How does a small protein hold on to a surface that is part grease and part charge? The site here belongs to an IrrE N-terminal-like domain-containing protein from Bosea. A helix presents methionine, isoleucine and alanine side chains among long, positively charged ones, with a strand and some polar loop residues nearby. A binder has to cover the nonpolar surface while leaving the polar groups in contact with water or a suitable partner.

The target sequence is: MKPAFLTDAQIDARALSHRRELGFRDEQGIDFMILMARLKARYPNFAYERVPDGQLADAEAQWDSETKRLRIPESVFLAALRGEGRSLMTIAHEVGHALLGHEGILHRAPSGSQAERLSAKVRAMEYQARRYAAALLIPNIEAIRHMSAGEMSEHFGVSMSAAMLRKSELK

The starting design, a 63-residue minibinder, is: MKDIKELEKEPEFYKLIKKIREKYGKVGSPKASNGKVYFEFYGAIFEFESKEMLKKFLKKLLE

All structures and outcomes here are computed, and no experimental measurement of affinity backs any of them. Each mutant carries a substitution in the binder and is compared with the reference, the best design up to that point.

## Glutamate to aspartate at 47

What happens if E47D shortens an acidic side chain on the binder's third strand? The mutant comes out behind in the prediction. Both E47 and D47 form a salt bridge with the target's R50, but binder A44 no longer rests against target K40. Aspartate has a shorter reach, so keeping the charge pair may require a small adjustment that costs packing nearby.

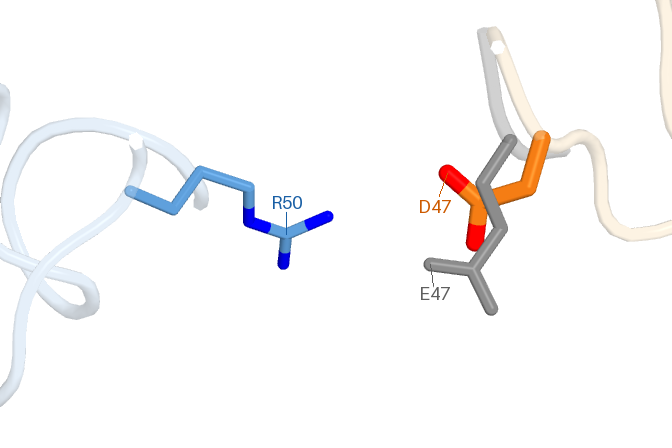
E47D beside target R50, with the old side chain in gray, the new one in orange and the target in blue. Dashes in these pictures mark polar contacts in a single prediction; some don't hold up in repeat predictions, and the text doesn't count them.

## Tyrosine to alanine at 24

How does the design respond to Y24A, in the loop after its first helix? The modelled interface deteriorates sharply. Binder Y24 hydrogen-bonds to target R38 and lies against target A41, whereas the alanine mutant cannot be placed on the target with confidence. A methyl group offers neither a hydroxyl nor a broad ring face, and either loss could matter.

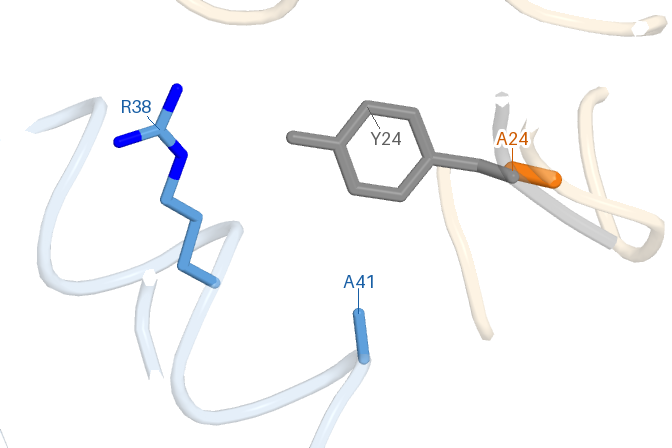
Y24A laid onto the earlier design's pose, with target R38 and A41.

## Glutamate to leucine at 63

What does E63L do at the binder's C-terminus? The predicted effect is strongly negative. The glutamate hydrogen-bonds to target Q28, while leucine merely grazes target G23, R25 and R38. Leucine's side chain cannot accept a hydrogen bond, and an acid is probably better suited to a neighbourhood of glutamine and arginine.

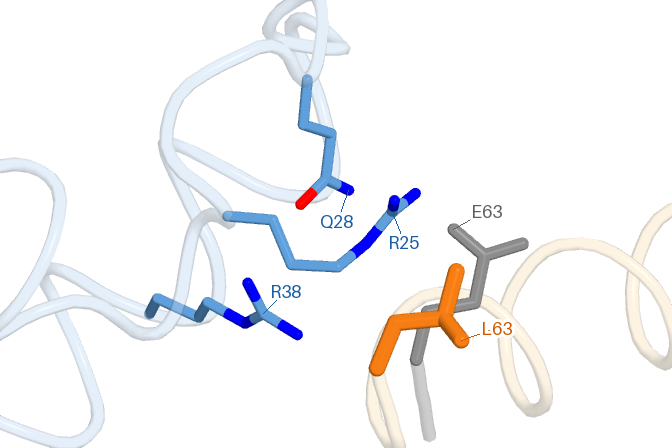
E63L with target R25, Q28 and R38.

## Phenylalanine to leucine at 46

What follows from F46L, which exchanges an aromatic side chain for an aliphatic one on the third strand? This mutant scores far below the reference. Binder F46 spans M33, M36 and A37 on the target's helix and Y48 on its strand. With leucine, no reliable binding arrangement emerges. Both residues are hydrophobic, so the difference probably lies in the size and flat shape of the ring.

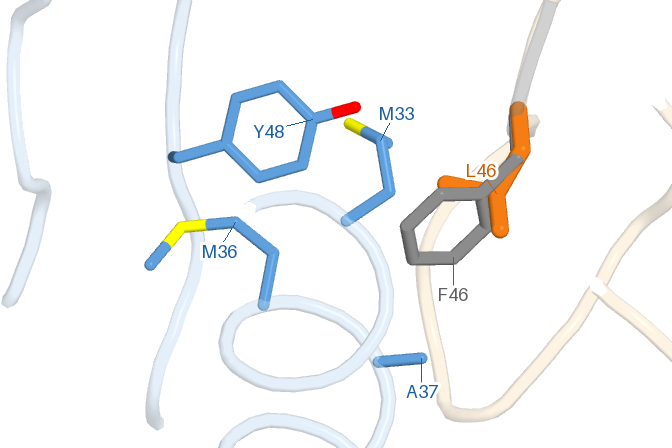
F46L superimposed on the earlier design's pose, with target M33, M36, A37 and Y48.

## Tyrosine to proline at 42

How does Y42P fare in the loop between the binder's second and third strands? Predicted affinity is much lower. The tyrosine lies against target K40 and A41, and the proline mutant has no dependable modelled position on the target. Proline removes the aromatic ring and also restricts the backbone, so this mutant alone cannot separate lost packing from a distorted turn.

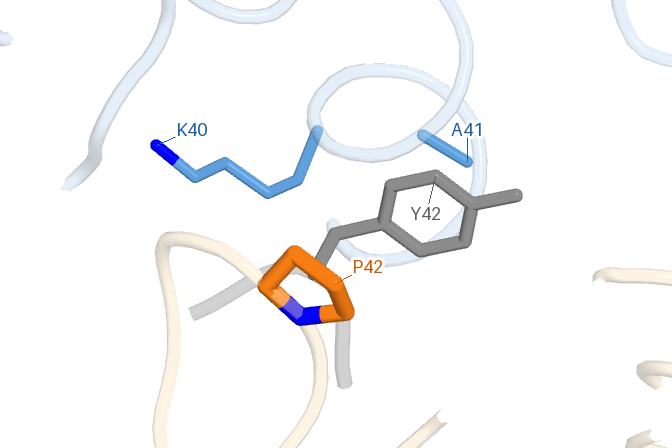
Y42P placed on the earlier design's pose, with target K40 and A41.

## Glycine at 42

And what of Y42G, which makes the same loop more flexible? It too falls far behind in the prediction, again without a trustworthy pose. Glycine has no side chain to put against target K40 and A41. Since the rigid and flexible replacements fare alike, the simplest inference is that the tyrosine itself matters, perhaps because its ring covers the alanine and the hydrocarbon stem of the lysine.

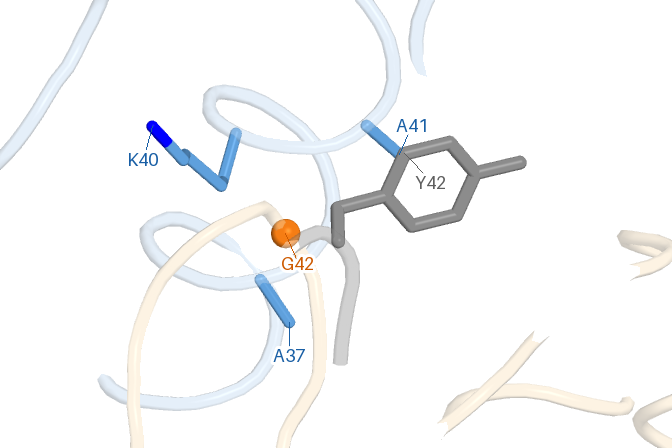
Y42G laid onto the earlier design's pose, with target A37, K40 and A41.

## Methionine at 24

What if Y24M puts a long, flexible side chain in the loop after the first helix? The mutant scores well below the reference, and its placement on the target is uncertain. Methionine could in principle cover target A41, but it cannot reproduce the tyrosine's hydrogen bond to target R38. Taken with Y24A, this suggests that the position needs the ring, the hydroxyl or both.

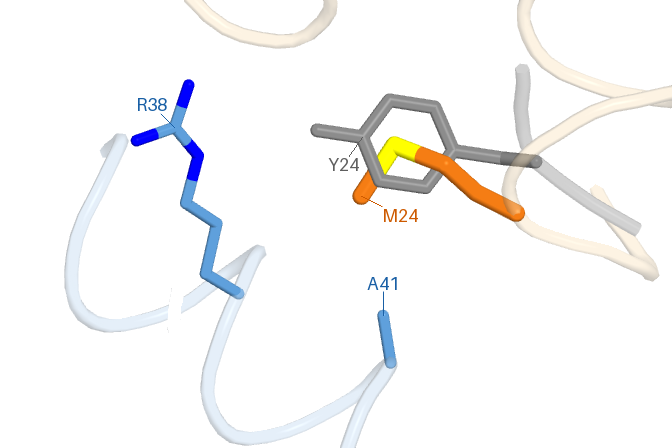
Y24M with target R38 and A41.

## Phenylalanine to leucine at 41

What is the effect of F41L on the binder's second strand? The modelled interface deteriorates severely. Binder F41 sits over target A37 and A41, and with leucine the prediction no longer settles on a convincing complex. Alanines project very little from a helix, leaving a shallow surface that a broad ring probably covers better than a smaller, branched side chain.

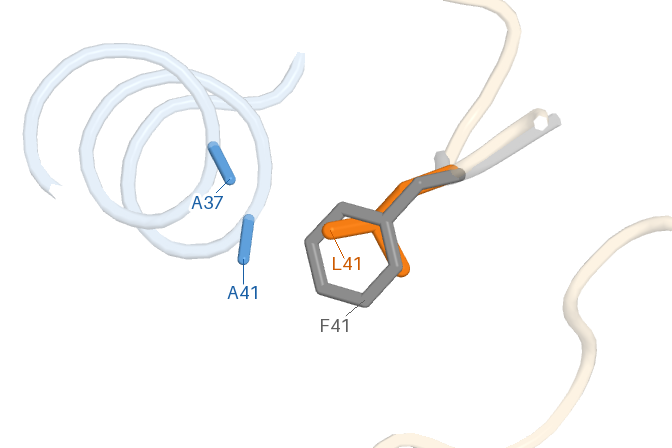
F41L with target A37 and A41.

## Alanine to glutamine at 44

How does A44Q, a longer and polar side chain on the third strand, compare? It comes out ahead in the prediction and becomes the reference. The alanine touches only target K40. Glutamine keeps that contact, extends to target A47 and Y48, and hydrogen-bonds to the backbone of Y48. Elsewhere, the backbone of binder E63 gains a hydrogen bond to target R38.

A strand can leave backbone groups available for hydrogen bonding, and glutamine has both the reach and the amide to engage them. That bond and the added packing are a plausible source of the gain.

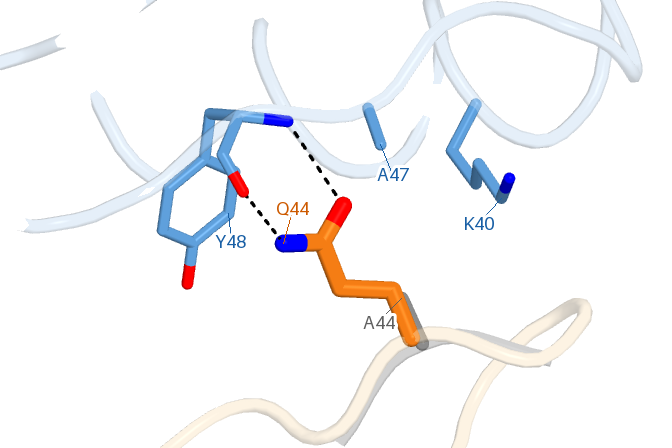
A44Q with target K40, A47 and Y48.

## Leucine to phenylalanine at 58

With Q44 in place, what does L58F do in the binder's second helix? Predicted affinity is essentially unchanged, and the reference keeps its leucine. Neither side chain makes lasting contact with the target. Binder K60 regains packing against target D31, and binder E63 its hydrogen bond to target Q28. Both contacts were present in the starting design, so they appear to come and go between models.

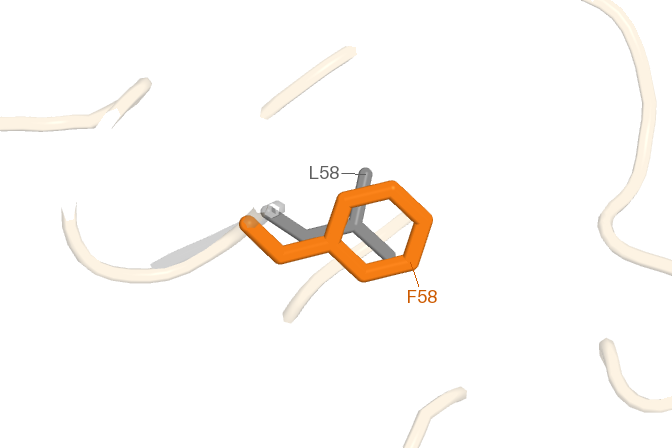
L58F, with no target residue near enough to be drawn.

## Isoleucine at 46

How does the third strand respond to F46I? The predicted effect is negative. Where phenylalanine reaches target M33, M36, A37 and Y48, isoleucine retains only M33. Binder Q44 also loses its contact with target A47, although binder K60 picks up packing against target D31.

Isoleucine's branched shape generally suits strands, yet like leucine it lacks the ring's breadth. Both mutants point to a need for a side chain that can bridge the target's helix and strand.

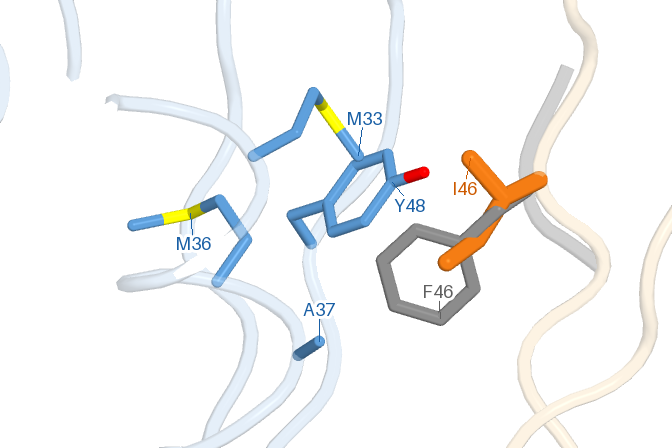
F46I with target M33, M36, A37 and Y48.

## Phenylalanine to leucine at 57

What does F57L mean for the binder's second helix? The mutant lands far behind the reference in the prediction. Binder F57 covers target M33, I34 and A37, and the leucine version yields no credible docked structure. This ring shares M33 and A37 with binder F46, so shrinking it probably opens a gap in a jointly packed hydrophobic cluster.

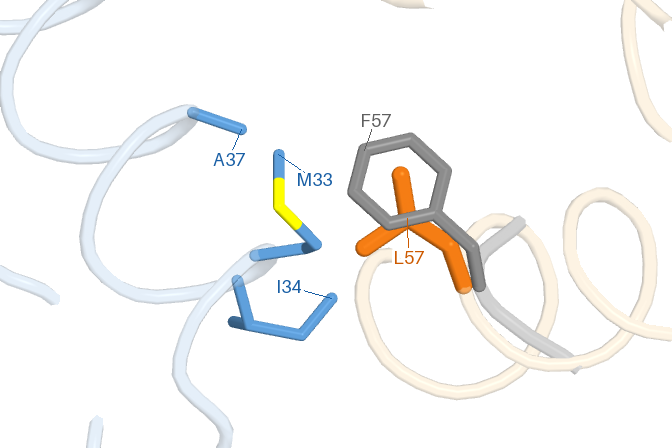
F57L overlaid on the earlier design's pose, with target M33, I34 and A37.

## Glycine to proline at 25

What happens when G25P stiffens the loop after the first helix? The modelled interface improves, and P25 is carried forward alongside Q44. Neither glycine nor proline makes steady contact with the target here, so the contacts do not explain the gain. One possibility is that proline limits the loop's motion and helps position its neighbour, binder Y24.

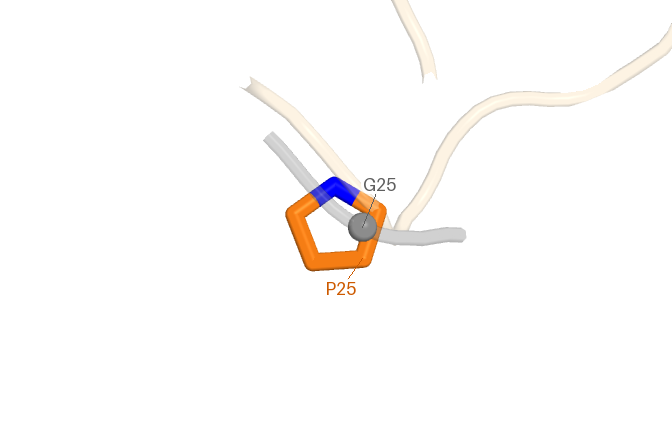
G25P, with no target residue close enough to be shown.

## Isoleucine to glutamate at 45

What does I45E do by adding a charge to the third strand? It scores level with the reference and is not kept. Isoleucine and glutamate each only brush target Y48. Neighbouring side chains on a strand point to opposite faces, which may explain why this position tolerates such a different chemistry while binder F46 next door is so sensitive.

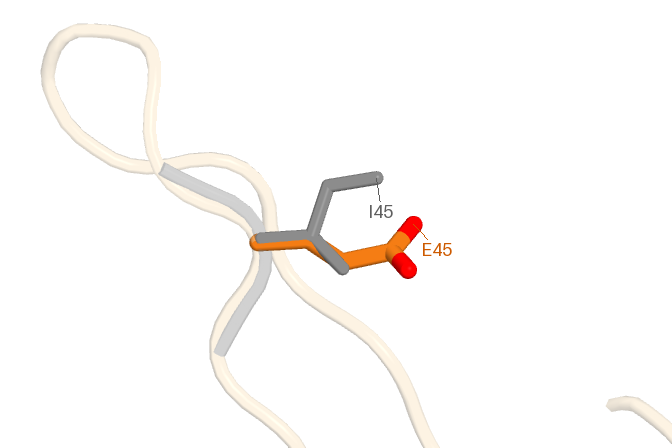
I45E, with no target residue within drawing range.

## Leucine to phenylalanine at 61

How does L61F play out near the end of the second helix? Predicted affinity is far lower. Binder L61 packs against target I34 and hydrogen-bonds through its backbone to target R38. Phenylalanine keeps both interactions and adds packing against target A37 and R38. However, binder Y24 loses its hydrogen bond to R38, and binder K23 is no longer near that arginine.

Separating those positive charges should, if anything, help. The likelier explanation is that the ring crowds R38 and disturbs its pairing with the tyrosine. Extra contact at one position can cost a more valuable interaction at another.

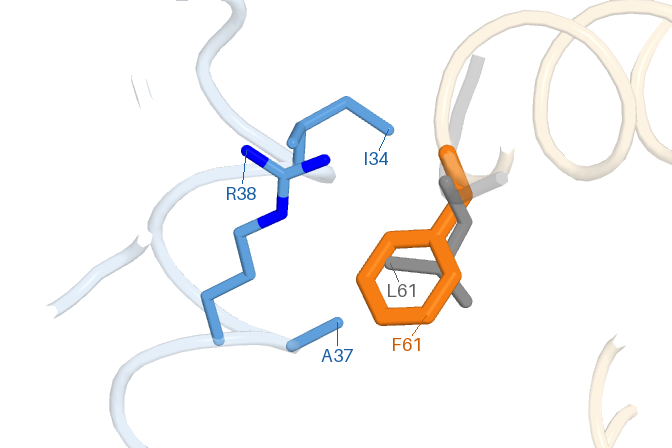
L61F with target I34, A37 and R38.

## Lysine to arginine at 55

What comes of K55R, an exchange of basic residues in the second helix? The prediction hardly moves, and lysine stays. Neither residue holds a contact with the target, and both are positively charged and comfortable in helices, so the interface has little reason to respond.

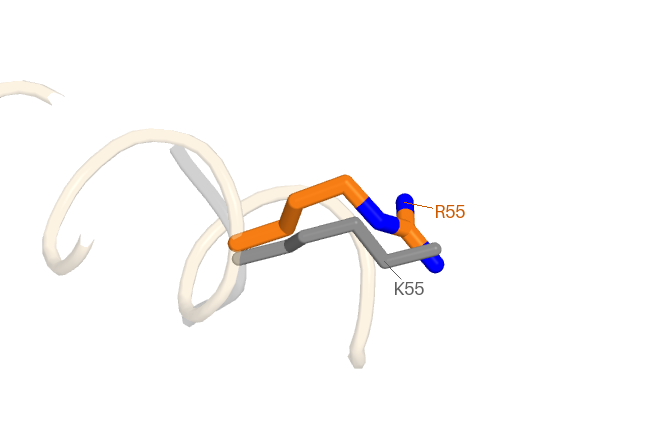
K55R, with no target residue near enough to appear.

## Threonine at 61

And how does L61T, with its smaller and polar side chain, compare? The modelled interface deteriorates greatly. Leucine's packing against target I34 and its backbone hydrogen bond to target R38 give way to glancing contact with those residues. The binder shifts on the target, and binder K23 again leaves the vicinity of R38.

Threonine offers less nonpolar surface and is less favorable in helices. Together with L61F, it suggests that this position calls for a close fit, which leucine provides.

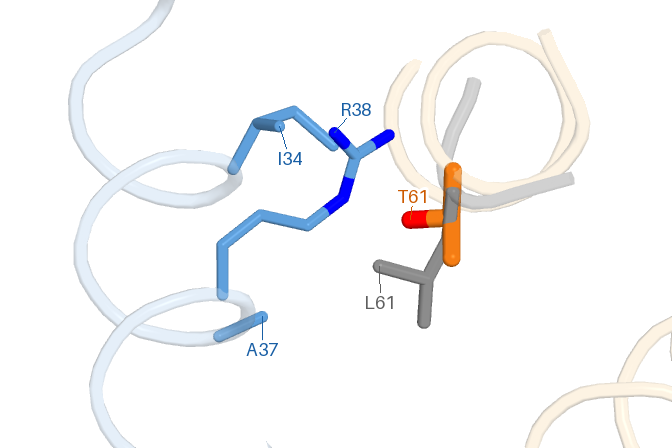
L61T with target I34, A37 and R38.

## Isoleucine to leucine at 4

What does I4L do in the binder's N-terminal loop? The predicted effect is neutral, and the reference is retained. Neither isomer has a persistent contact with the target, so rearranging the branch probably changes little that the interface depends on.

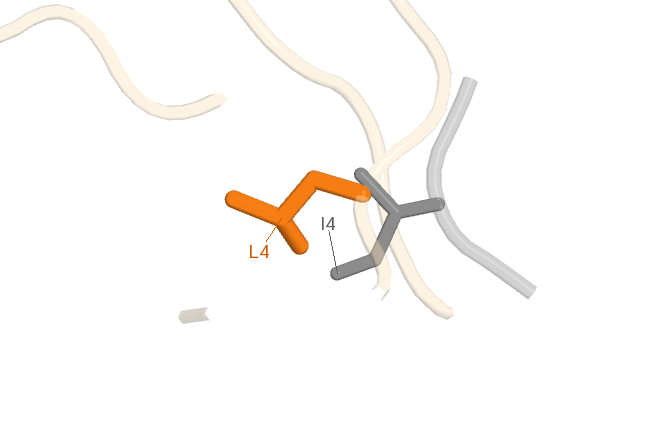
I4L, with no target residue close enough to be drawn.

## What this target wants

The best design combines A44Q and G25P. It comes out far ahead of the starting design in the prediction, and its interface is modelled with confidence.

Its sequence is: MKDIKELEKEPEFYKLIKKIREKYPKVGSPKASNGKVYFEFYGQIFEFESKEMLKKFLKKLLE

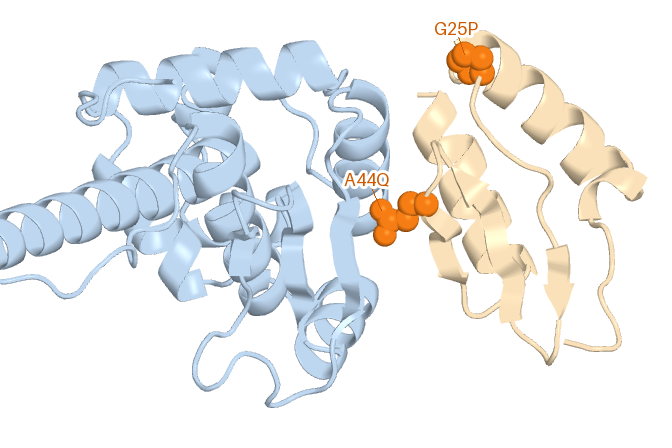
The whole final complex, with the target in pale blue, the binder in pale orange and the side chains changed by A44Q and G25P as orange spheres.

The predictions favor broad aromatic side chains over the target's helix. Binder F41 covers target A37 and A41, binder F57 covers target M33, I34 and A37, and binder F46 bridges from the helix to target Y48. At the more polar margins they favor tyrosine, with binder Y42 against target K40 and A41, and binder Y24 hydrogen-bonded to target R38. Binder position 61 does best with a medium-sized hydrophobe, leucine, packed against target I34 beside binder K60.

Around this core, the predictions favor glutamine at binder position 44 to reach the backbone of target Y48, and proline at binder position 25, probably for its effect on the loop. Glutamate is preferred to aspartate at binder position 47 and to leucine at 63, although neither glutamate has a steady contact in the final model. Binder positions 4, 45, 55 and 58 are indifferent to the substitutions tried. The changes to avoid, by these predictions, are replacing the interface rings with nonaromatic residues, putting a greasy side chain at the C-terminus, and either crowding or underfilling the space beside target I34 and R38.